Side-chain swaps in a nanobody against a serine/threonine protein kinase

The target is a serine/threonine protein kinase from Intrasporangiaceae.

Target sequence: MNRTRILTVTASAATCLGLAVAGAAPAAASSPVLTFKDSAGHVVAKAWYDDLTDNLCAVSYRDGKTITAQIGPSSGSGISRTVVHSGFGKPRSCTGNLSIPEDKSYWMYVKFASQPSKDTTFYT

Starting nanobody, numbered sequentially along the chain: QVQLQESGGGLVQAGGSLRLSCAASGSDVSGYIMGWYRQAPGKQREFVAISIDDHSIYAGSVKGRFTISRDNAKNTVYLQMNSLEPEDTAVYYCNVLEGDVHYWGQGTQVTVSA

Structure prediction before any mutation:
């Protein structure tokens, strides 16, 4: 599971990884990051999955504005988890090590306040 | 316990359309994640479309051609499949995720002929 922490930065790809067509670039799948910004371009919340530590995490930088991040296995068989964070100076919310088997495809869904939700897929 | 019943599968020529339905019973599923998965011969089961909150997640191979929707009053989720290709041939399964527990239908066969 030596996916580097190089975010394939596919974060930009809300869902366009489209497909992380596993066959096309299996080794490129890694730790996704989904960010939310205000109208001035400042990051106000983010959620990520850290493949090295098998952690799902989220943080809101705006008090009372909630971010919710969920993952589930693309096959429908495996671990599903949710984290929630609403700011107020609290540390980011993380699941802890989920011990997910290597080379499994997952979907990730993130919603933040009233902004359009985002999703992506990744490999563990 | 949630029971799921799929319908709407069948044989269709490439370029055609089908609409799958999945009726849930035993519990109100309006607050749960619902979705469609498929398994082609010799392949692992993979998601097709997932409905979560007011958001839909699609596998890239079906994006733009398939649409998931739900009717909470009927406790039912649908999959509209347009522009079908032979590669869409599979058994299609309905799924409900309640917490960490998946509930599955028995599947409905979709066969797309060239």
């Amino acid at each position: 599971m030596n996916r580097t922490r190089i975010l394939t930065v596919t974060a930009s790809a809300a869902t366009c990884l489209g497909l992380a067509v596993a066959g096309a670039a299996p080794a490129a799948a890694s730790s996704p990051v989904l960010t939310f910004k205000d109208s001035a371009g400042h990051v106000v919340a983010k959620a990520w999955y850290d493949d090295l530590t098998d952690n799902l995490c989220a943080v809101s930088y705006r008090d009372g504005k909630t971010i919710t991040a969920q993952i589930g296995p693309s096959s429908g068989s495996g671990i599903s988890r949710t984290v929630v964070h609403s700011g107020f100076g609290k540390p980011r919310s993380c699941t802890g090590n989920l011990s997910i088997p290597e080379d499994k495809s997952y979907w990730m869904y993130v919603k933040f306040a009233s902004q359009p939700s985002k999703d992506t897929t990744f490999y563990t | 316990q949630v029971q799921l019943q799929e319908s709407g599968g069948g044989l269709v020529q490439a370029g055609g359309s089908l609409r799958l339905s999945c009726a849930a019973s035993g519990s109100d599923v309006s607050g749960y994640i619902m979705g469609w998965y498929r398994q082609a011969p010799g392949k692992q089961r993979e998601f097709v479309a997932i409905s979560i909150d007011d958001h839909s997640i699609y596998a890239g191979s079906v994006k733009g051609r398939f649409t998931i929707s739900r009717d909470n009053a009927k406790n039912t989720v649908y999959l509209q499949m347009n522009s079908l290709e032979p590669e869409d041939t599979a058994v299609y399964y309905c799924n409900v995720l309640e917490g960490d527990v998946h509930y599955w239908g028995q599947g409905t066969q979709v066969t797309v002929s060239a």

Every structure and every effect on binding described here is computed by a predictive model, and none is measured.

1. What does I33P do in the binder's CDR1 loop? Prediction: Computed binding goes down. Ile33 rests against the target's Trp107, whereas proline only grazes the target's Gln70, and the binder shifts its pose. Proline's short ring probably cannot reach the tryptophan as isoleucine does, and it may also constrain the loop.

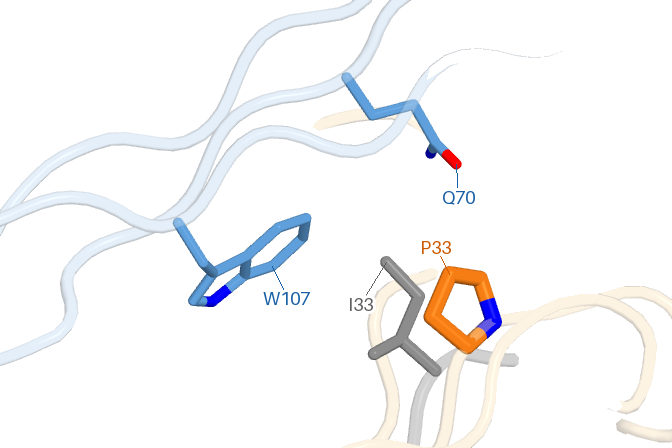
The I33P swap near target Gln70 and Trp107, with the old side chain in gray, the new one in orange and target residues in blue. The close-ups each come from a single predicted structure, whose polar contacts are dashed; some don't hold up in repeat predictions, and the text doesn't count them.

2. How does the binder fare with I50V and D53Y, both in CDR2? Prediction: Predicted affinity falls. Val50 keeps isoleucine's contact with target Trp107. Tyr53 still lies against target Tyr109, but lacks aspartate's hydrogen bond to it and the salt bridge to target Lys111. Binder His102 also loses its hold on target Gly76. The missing polar bonds are a plausible cause, though the smaller valine may contribute.

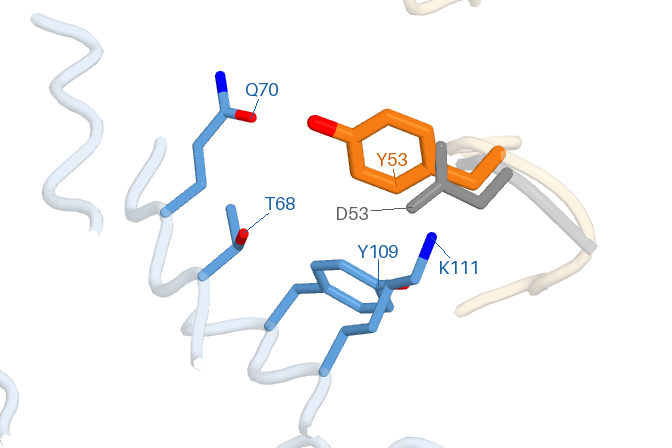
The D53Y swap with target Thr68, Gln70, Tyr109 and Lys111.

3. What follows from S56N in CDR2? Prediction: Computed binding stays about the same, and the swap is not kept. Serine and asparagine both merely brush target Asp119, so exchanging these small polar residues appears to matter little.

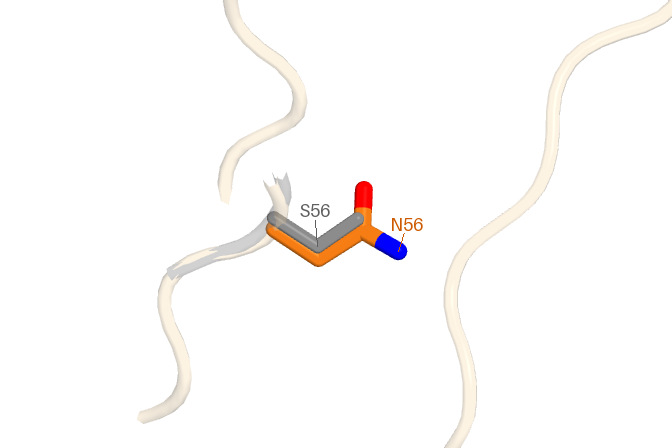
The S56N swap, with no target residue near enough to be drawn.

4. What happens when CDR2 takes I50F and D53I together? Prediction: The pair is expected to reduce affinity sharply. The variant cannot be placed reliably on the target, so its new contacts are unknown. Isoleucine cannot replace the charge pairing of Asp53 with target Lys111, and phenylalanine changes the shape presented to target Trp107, but the two effects cannot be separated.

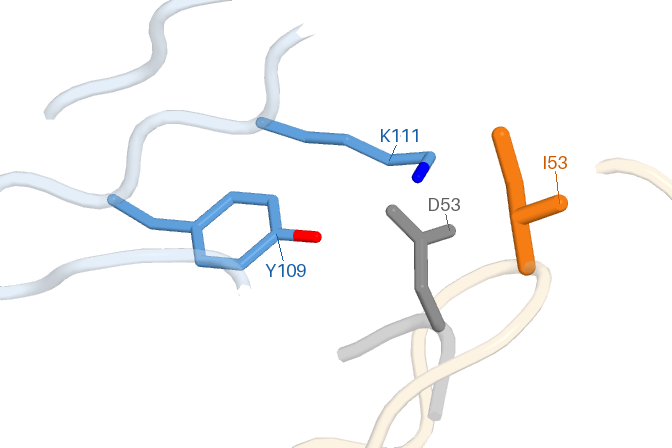
The D53I swap beside target Tyr109 and Lys111.

5. What is the effect of H55R in CDR2 with D100Y in CDR3? Prediction: Predicted affinity decreases greatly, and no dependable binding arrangement emerges. In the starting design, His55 sits against the target's Tyr109, Ser117 and Asp119, hydrogen bonding to the last, while Asp100 forms a salt bridge with target Arg81. Tyrosine removes that negative charge, and a long arginine may fit poorly where the histidine ring sits.

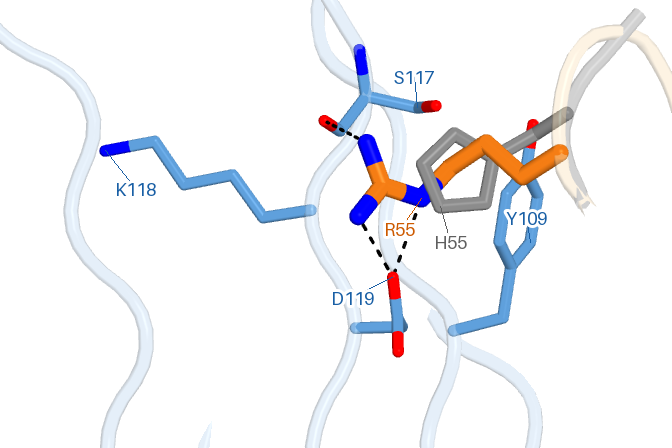
The H55R swap among target Tyr109, Ser117, Lys118 and Asp119.

6. How about I52M in CDR2 with D100W in CDR3? Prediction: This variant is computed to be strongly unfavorable, with an uncertain pose. It replaces branched Ile52, which leans on target Tyr109, with a more flexible chain, and puts a bulky neutral ring in place of the acid facing target Arg81. Losing Asp100 is shared with the previous variant, which suggests, without proving, that the acid matters.

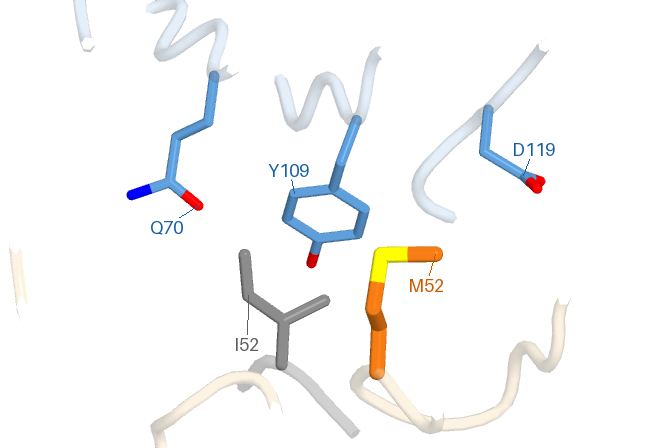
The I52M swap near target Gln70, Tyr109 and Asp119.

7. Where do the CDR2 swaps D53E and I57A lead? Prediction: Computed binding goes down steeply, leaving no trustworthy complex to inspect. Alanine removes most of the side chain that Ile57 lays against target Trp107 and Asp119. Glutamate keeps the charge at binder position 53, but its extra length may misalign it with target Tyr109 and Lys111. Either could be responsible.

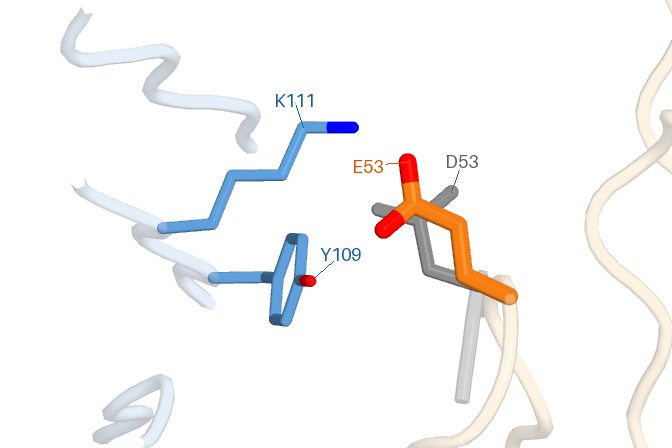
The D53E swap, overlaid on the earlier design's pose, with target Tyr109 and Lys111.

8. What if D53Y is paired with L97G in CDR3? Prediction: Predicted affinity falls, so the starting sequence remains the best design so far. Tyr53 again touches target Tyr109 but gives up the hydrogen bond to it and the salt bridge to target Lys111. Leu97 only skims target Ser80 and Trp107, and glycine makes no lasting contact. The lost polar bonds are a likely cost, and glycine may also loosen CDR3.

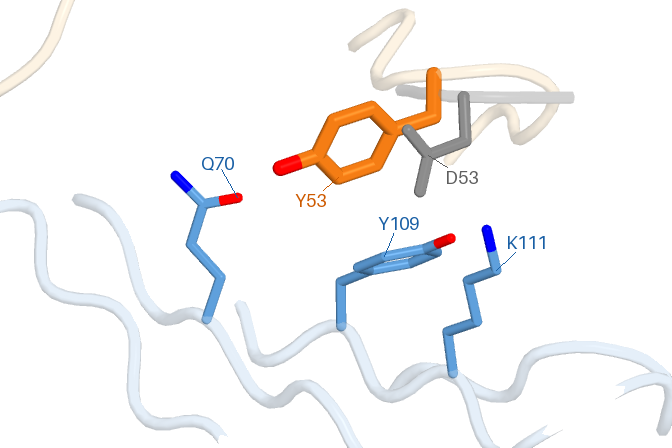
The D53Y swap beside target Gln70, Tyr109 and Lys111.

9. What comes of H55Y in CDR2 with L97F in CDR3? Prediction: Predicted affinity rises, and both swaps are carried forward. Tyr55 retains histidine's contacts, including a hydrogen bond to target Asp119, and also reaches target Lys118. Phe97 settles against target Trp107, which leucine hardly meets. Both rings seem to cover more of the target's surface, though neither can be credited alone.

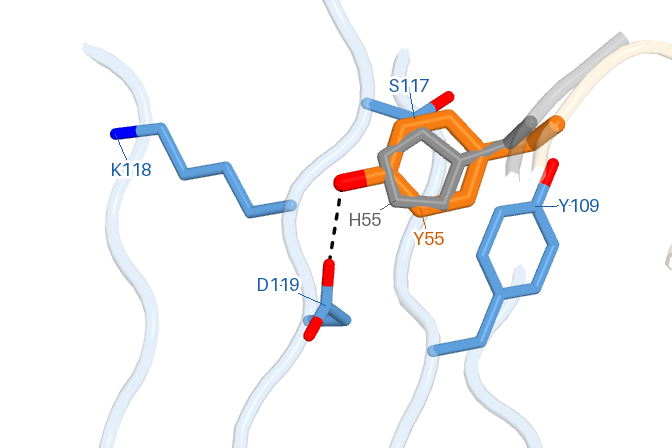
The H55Y swap among target Tyr109, Ser117, Lys118 and Asp119.

10. How does this design respond to I33L in CDR1 and I57M in CDR2? Prediction: Computed binding goes up, making this variant the best design so far. Ile33 has only glancing contacts in the preceding design, whereas Leu33 presses against target Gln70, Trp107 and Tyr109. Met57 keeps isoleucine's contacts with target Trp107 and Asp119 and adds target Tyr109. In the binder's framework, Tyr37 trades its contacts with target Ser75 and Gly76 for a hydrogen bond to target Trp107, while Gln44 and Arg45 engage target Gly76. Nonpolar chains that do not branch next to the backbone may fit the two target rings more easily.

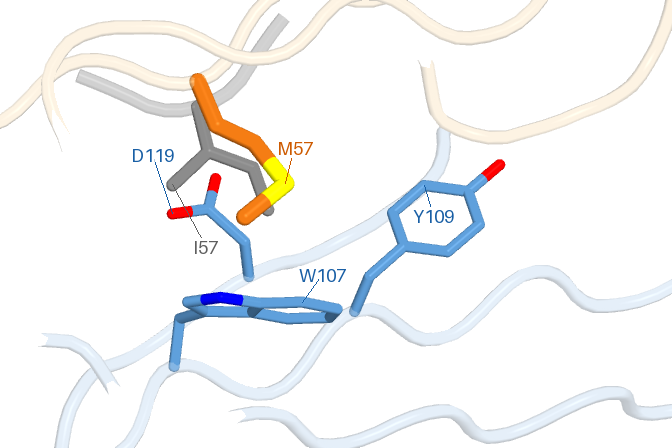
The I57M swap with target Trp107, Tyr109 and Asp119.

11. What does I50D do on its own in CDR2? Prediction: It is expected to reduce affinity greatly, and the variant has no reliable pose. Ile50 supplies a nonpolar surface against target Trp107. Aspartate would put a charge beside that ring, where shedding its surrounding water is probably costly. Here the loss belongs to a single swap.

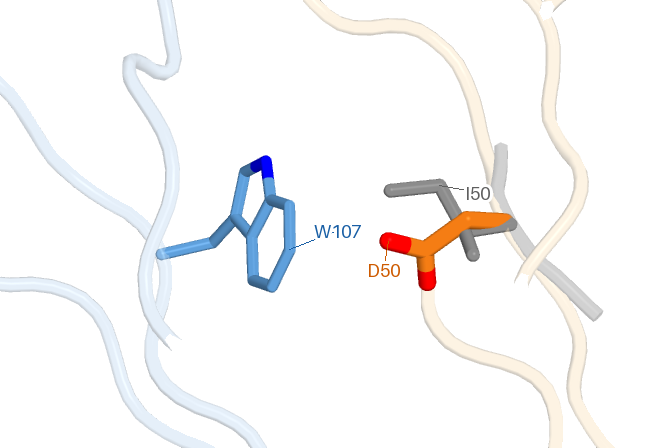
The I50D swap, overlaid on the earlier design's pose, next to target Trp107.

12. What results from L33P in CDR1 with H102N in CDR3? Prediction: Predicted affinity decreases. Proline loses leucine's contacts with target Trp107 and Tyr109 and scarcely reaches target Gln70, echoing the first variant. His102, which by now touches and hydrogen bonds to target Ser80, gives way to an asparagine with no stable partner. Some contacts form elsewhere, but they apparently do not make up for the losses.

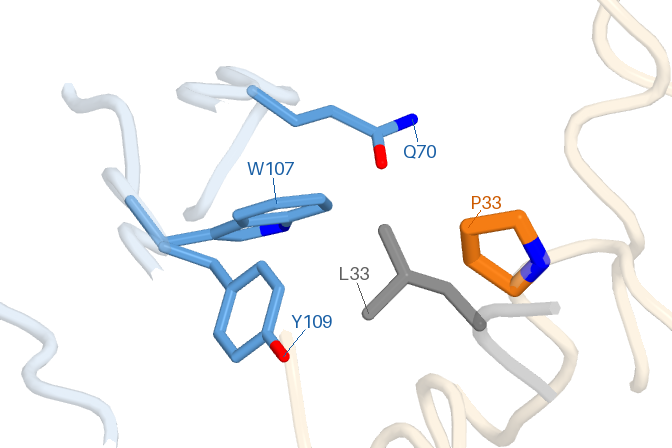
The L33P swap near target Gln70, Trp107 and Tyr109.

13. How do M57L in CDR2 and F97N in CDR3 affect the design? Prediction: Together they are computed to be highly unfavorable, and the binder's placement becomes unclear. In the best design so far, Met57 spans target Trp107, Tyr109 and Asp119, and Phe97 lies against target Ser80 and Arg81. Leucine may lack methionine's reach, while asparagine offers much less surface than a phenyl ring.

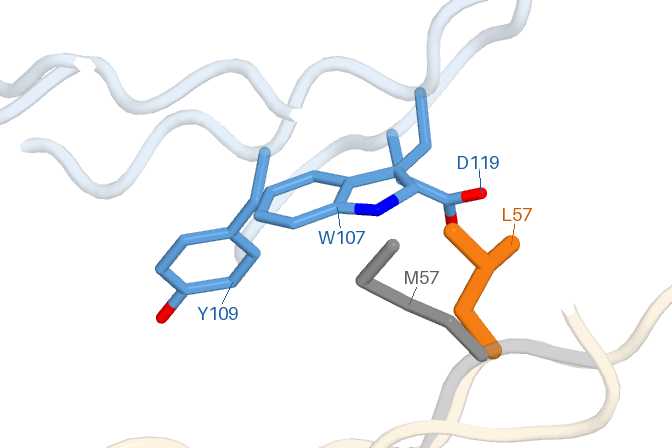
The M57L swap, overlaid on the earlier design's pose, with target Trp107, Tyr109 and Asp119.

14. What about Y55W in CDR2 with D100S in CDR3? Prediction: Predicted affinity falls a long way, with no convincing pose. Tyr55 hydrogen bonds to both the side chain and the backbone of target Asp119, a pattern that tryptophan, larger and without a hydroxyl, is unlikely to copy. Asp100 at this stage rests on target Arg81 and hydrogen bonds to target Thr82, which a short, neutral serine may fail to do.

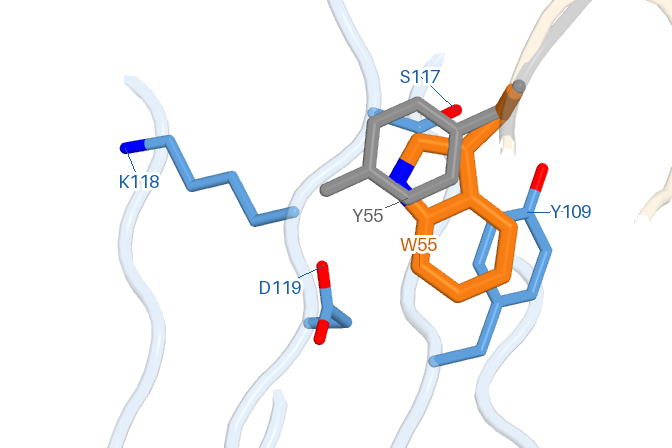
The Y55W swap, overlaid on the earlier design's pose, among target Tyr109, Ser117, Lys118 and Asp119.

15. What does I50Y do on its own in CDR2? Prediction: The swap is expected to enhance affinity, and it is kept. Like isoleucine, tyrosine lies against target Trp107. Binder Phe97 now meets that tryptophan again, while binder Leu33 lets go of target Gln70. A broader aromatic face may enclose the tryptophan better. This hints that a ring at binder position 50 is not itself the trouble in the I50F and D53I variant, although the surrounding sequence differs.

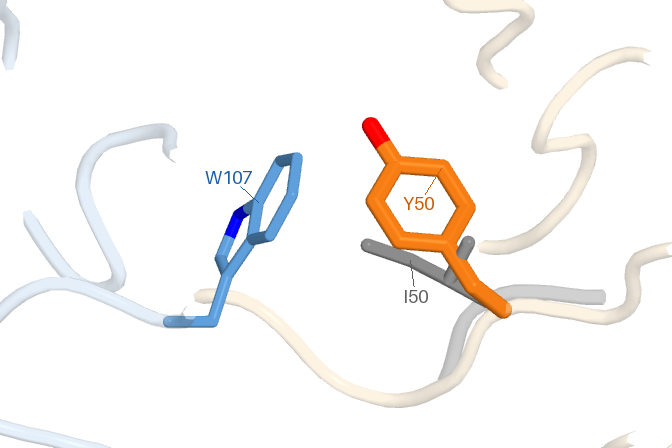
The I50Y swap next to target Trp107.

16. What happens with Y55I and M57K, both in CDR2? Prediction: Computed binding goes down sharply, and no credible complex is found. Isoleucine's side chain cannot make the hydrogen bonds that Tyr55 offers target Asp119. Lysine might in principle pair with that aspartate, but it also brings a charge to the spot where Met57 covers target Trp107 and Tyr109. Either swap could account for the drop.

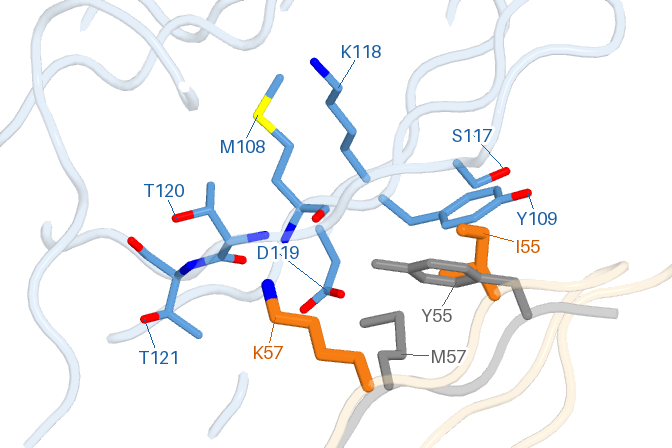
The Y55I and M57K swaps, overlaid on the earlier design's pose, with target residues including Tyr109, Ser117, Lys118 and Asp119.

The best design overall is variant 15, which carries I33L, I50Y, H55Y, I57M and L97F. Its predicted affinity is far higher than that of the starting nanobody, and its interface is modelled with confidence.

Final sequence: QVQLQESGGGLVQAGGSLRLSCAASGSDVSGYLMGWYRQAPGKQREFVAYSIDDYSMYAGSVKGRFTISRDNAKNTVYLQMNSLEPEDTAVYYCNVFEGDVHYWGQGTQVTVSA

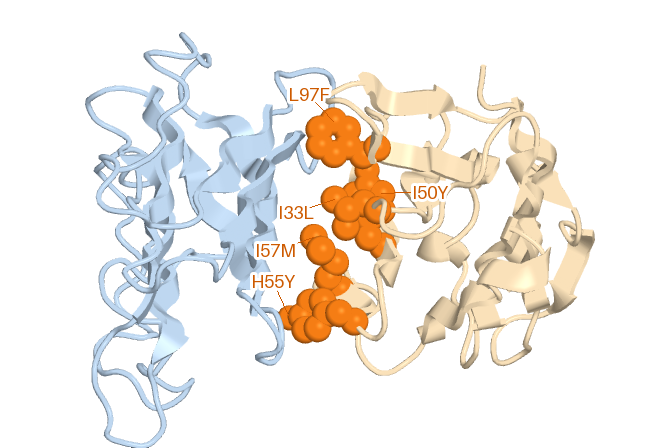
The whole final complex, with the target in pale blue, the binder in pale orange and the side chains that differ from the start as orange spheres.

The predictions favor a binder that covers the target's strand residues Trp107 and Tyr109 with sizeable nonpolar or aromatic side chains. The binder's Leu33, Phe47, Tyr50, Met57 and Phe97 surround the tryptophan, with Tyr37 adding a hydrogen bond, while its Leu33, Ile52, Tyr55 and Met57 meet the tyrosine. Only Tyr50 has its predicted benefit shown in isolation, since the other retained swaps arrive in pairs.

Around this patch, the predictions favor matched polar partners: binder Asp53 for target Lys111, binder Tyr55 for target Asp119, binder Asp100 for target Arg81 and Thr82, and binder His102 for target Ser80. The binder's framework residues Arg45 and Phe47 add backbone hydrogen bonds to the target loop at Gly76 and Ser74.

The clearest things to avoid in the binder are proline at position 33 and aspartate at position 50, each of which lowers predicted affinity by itself. Every variant that replaces Asp53 or Asp100 is also computed to be unfavorable, as is every one that replaces Tyr55 or Met57. Those variants always carry a second swap, so keeping these residues is the cautious reading of the predictions.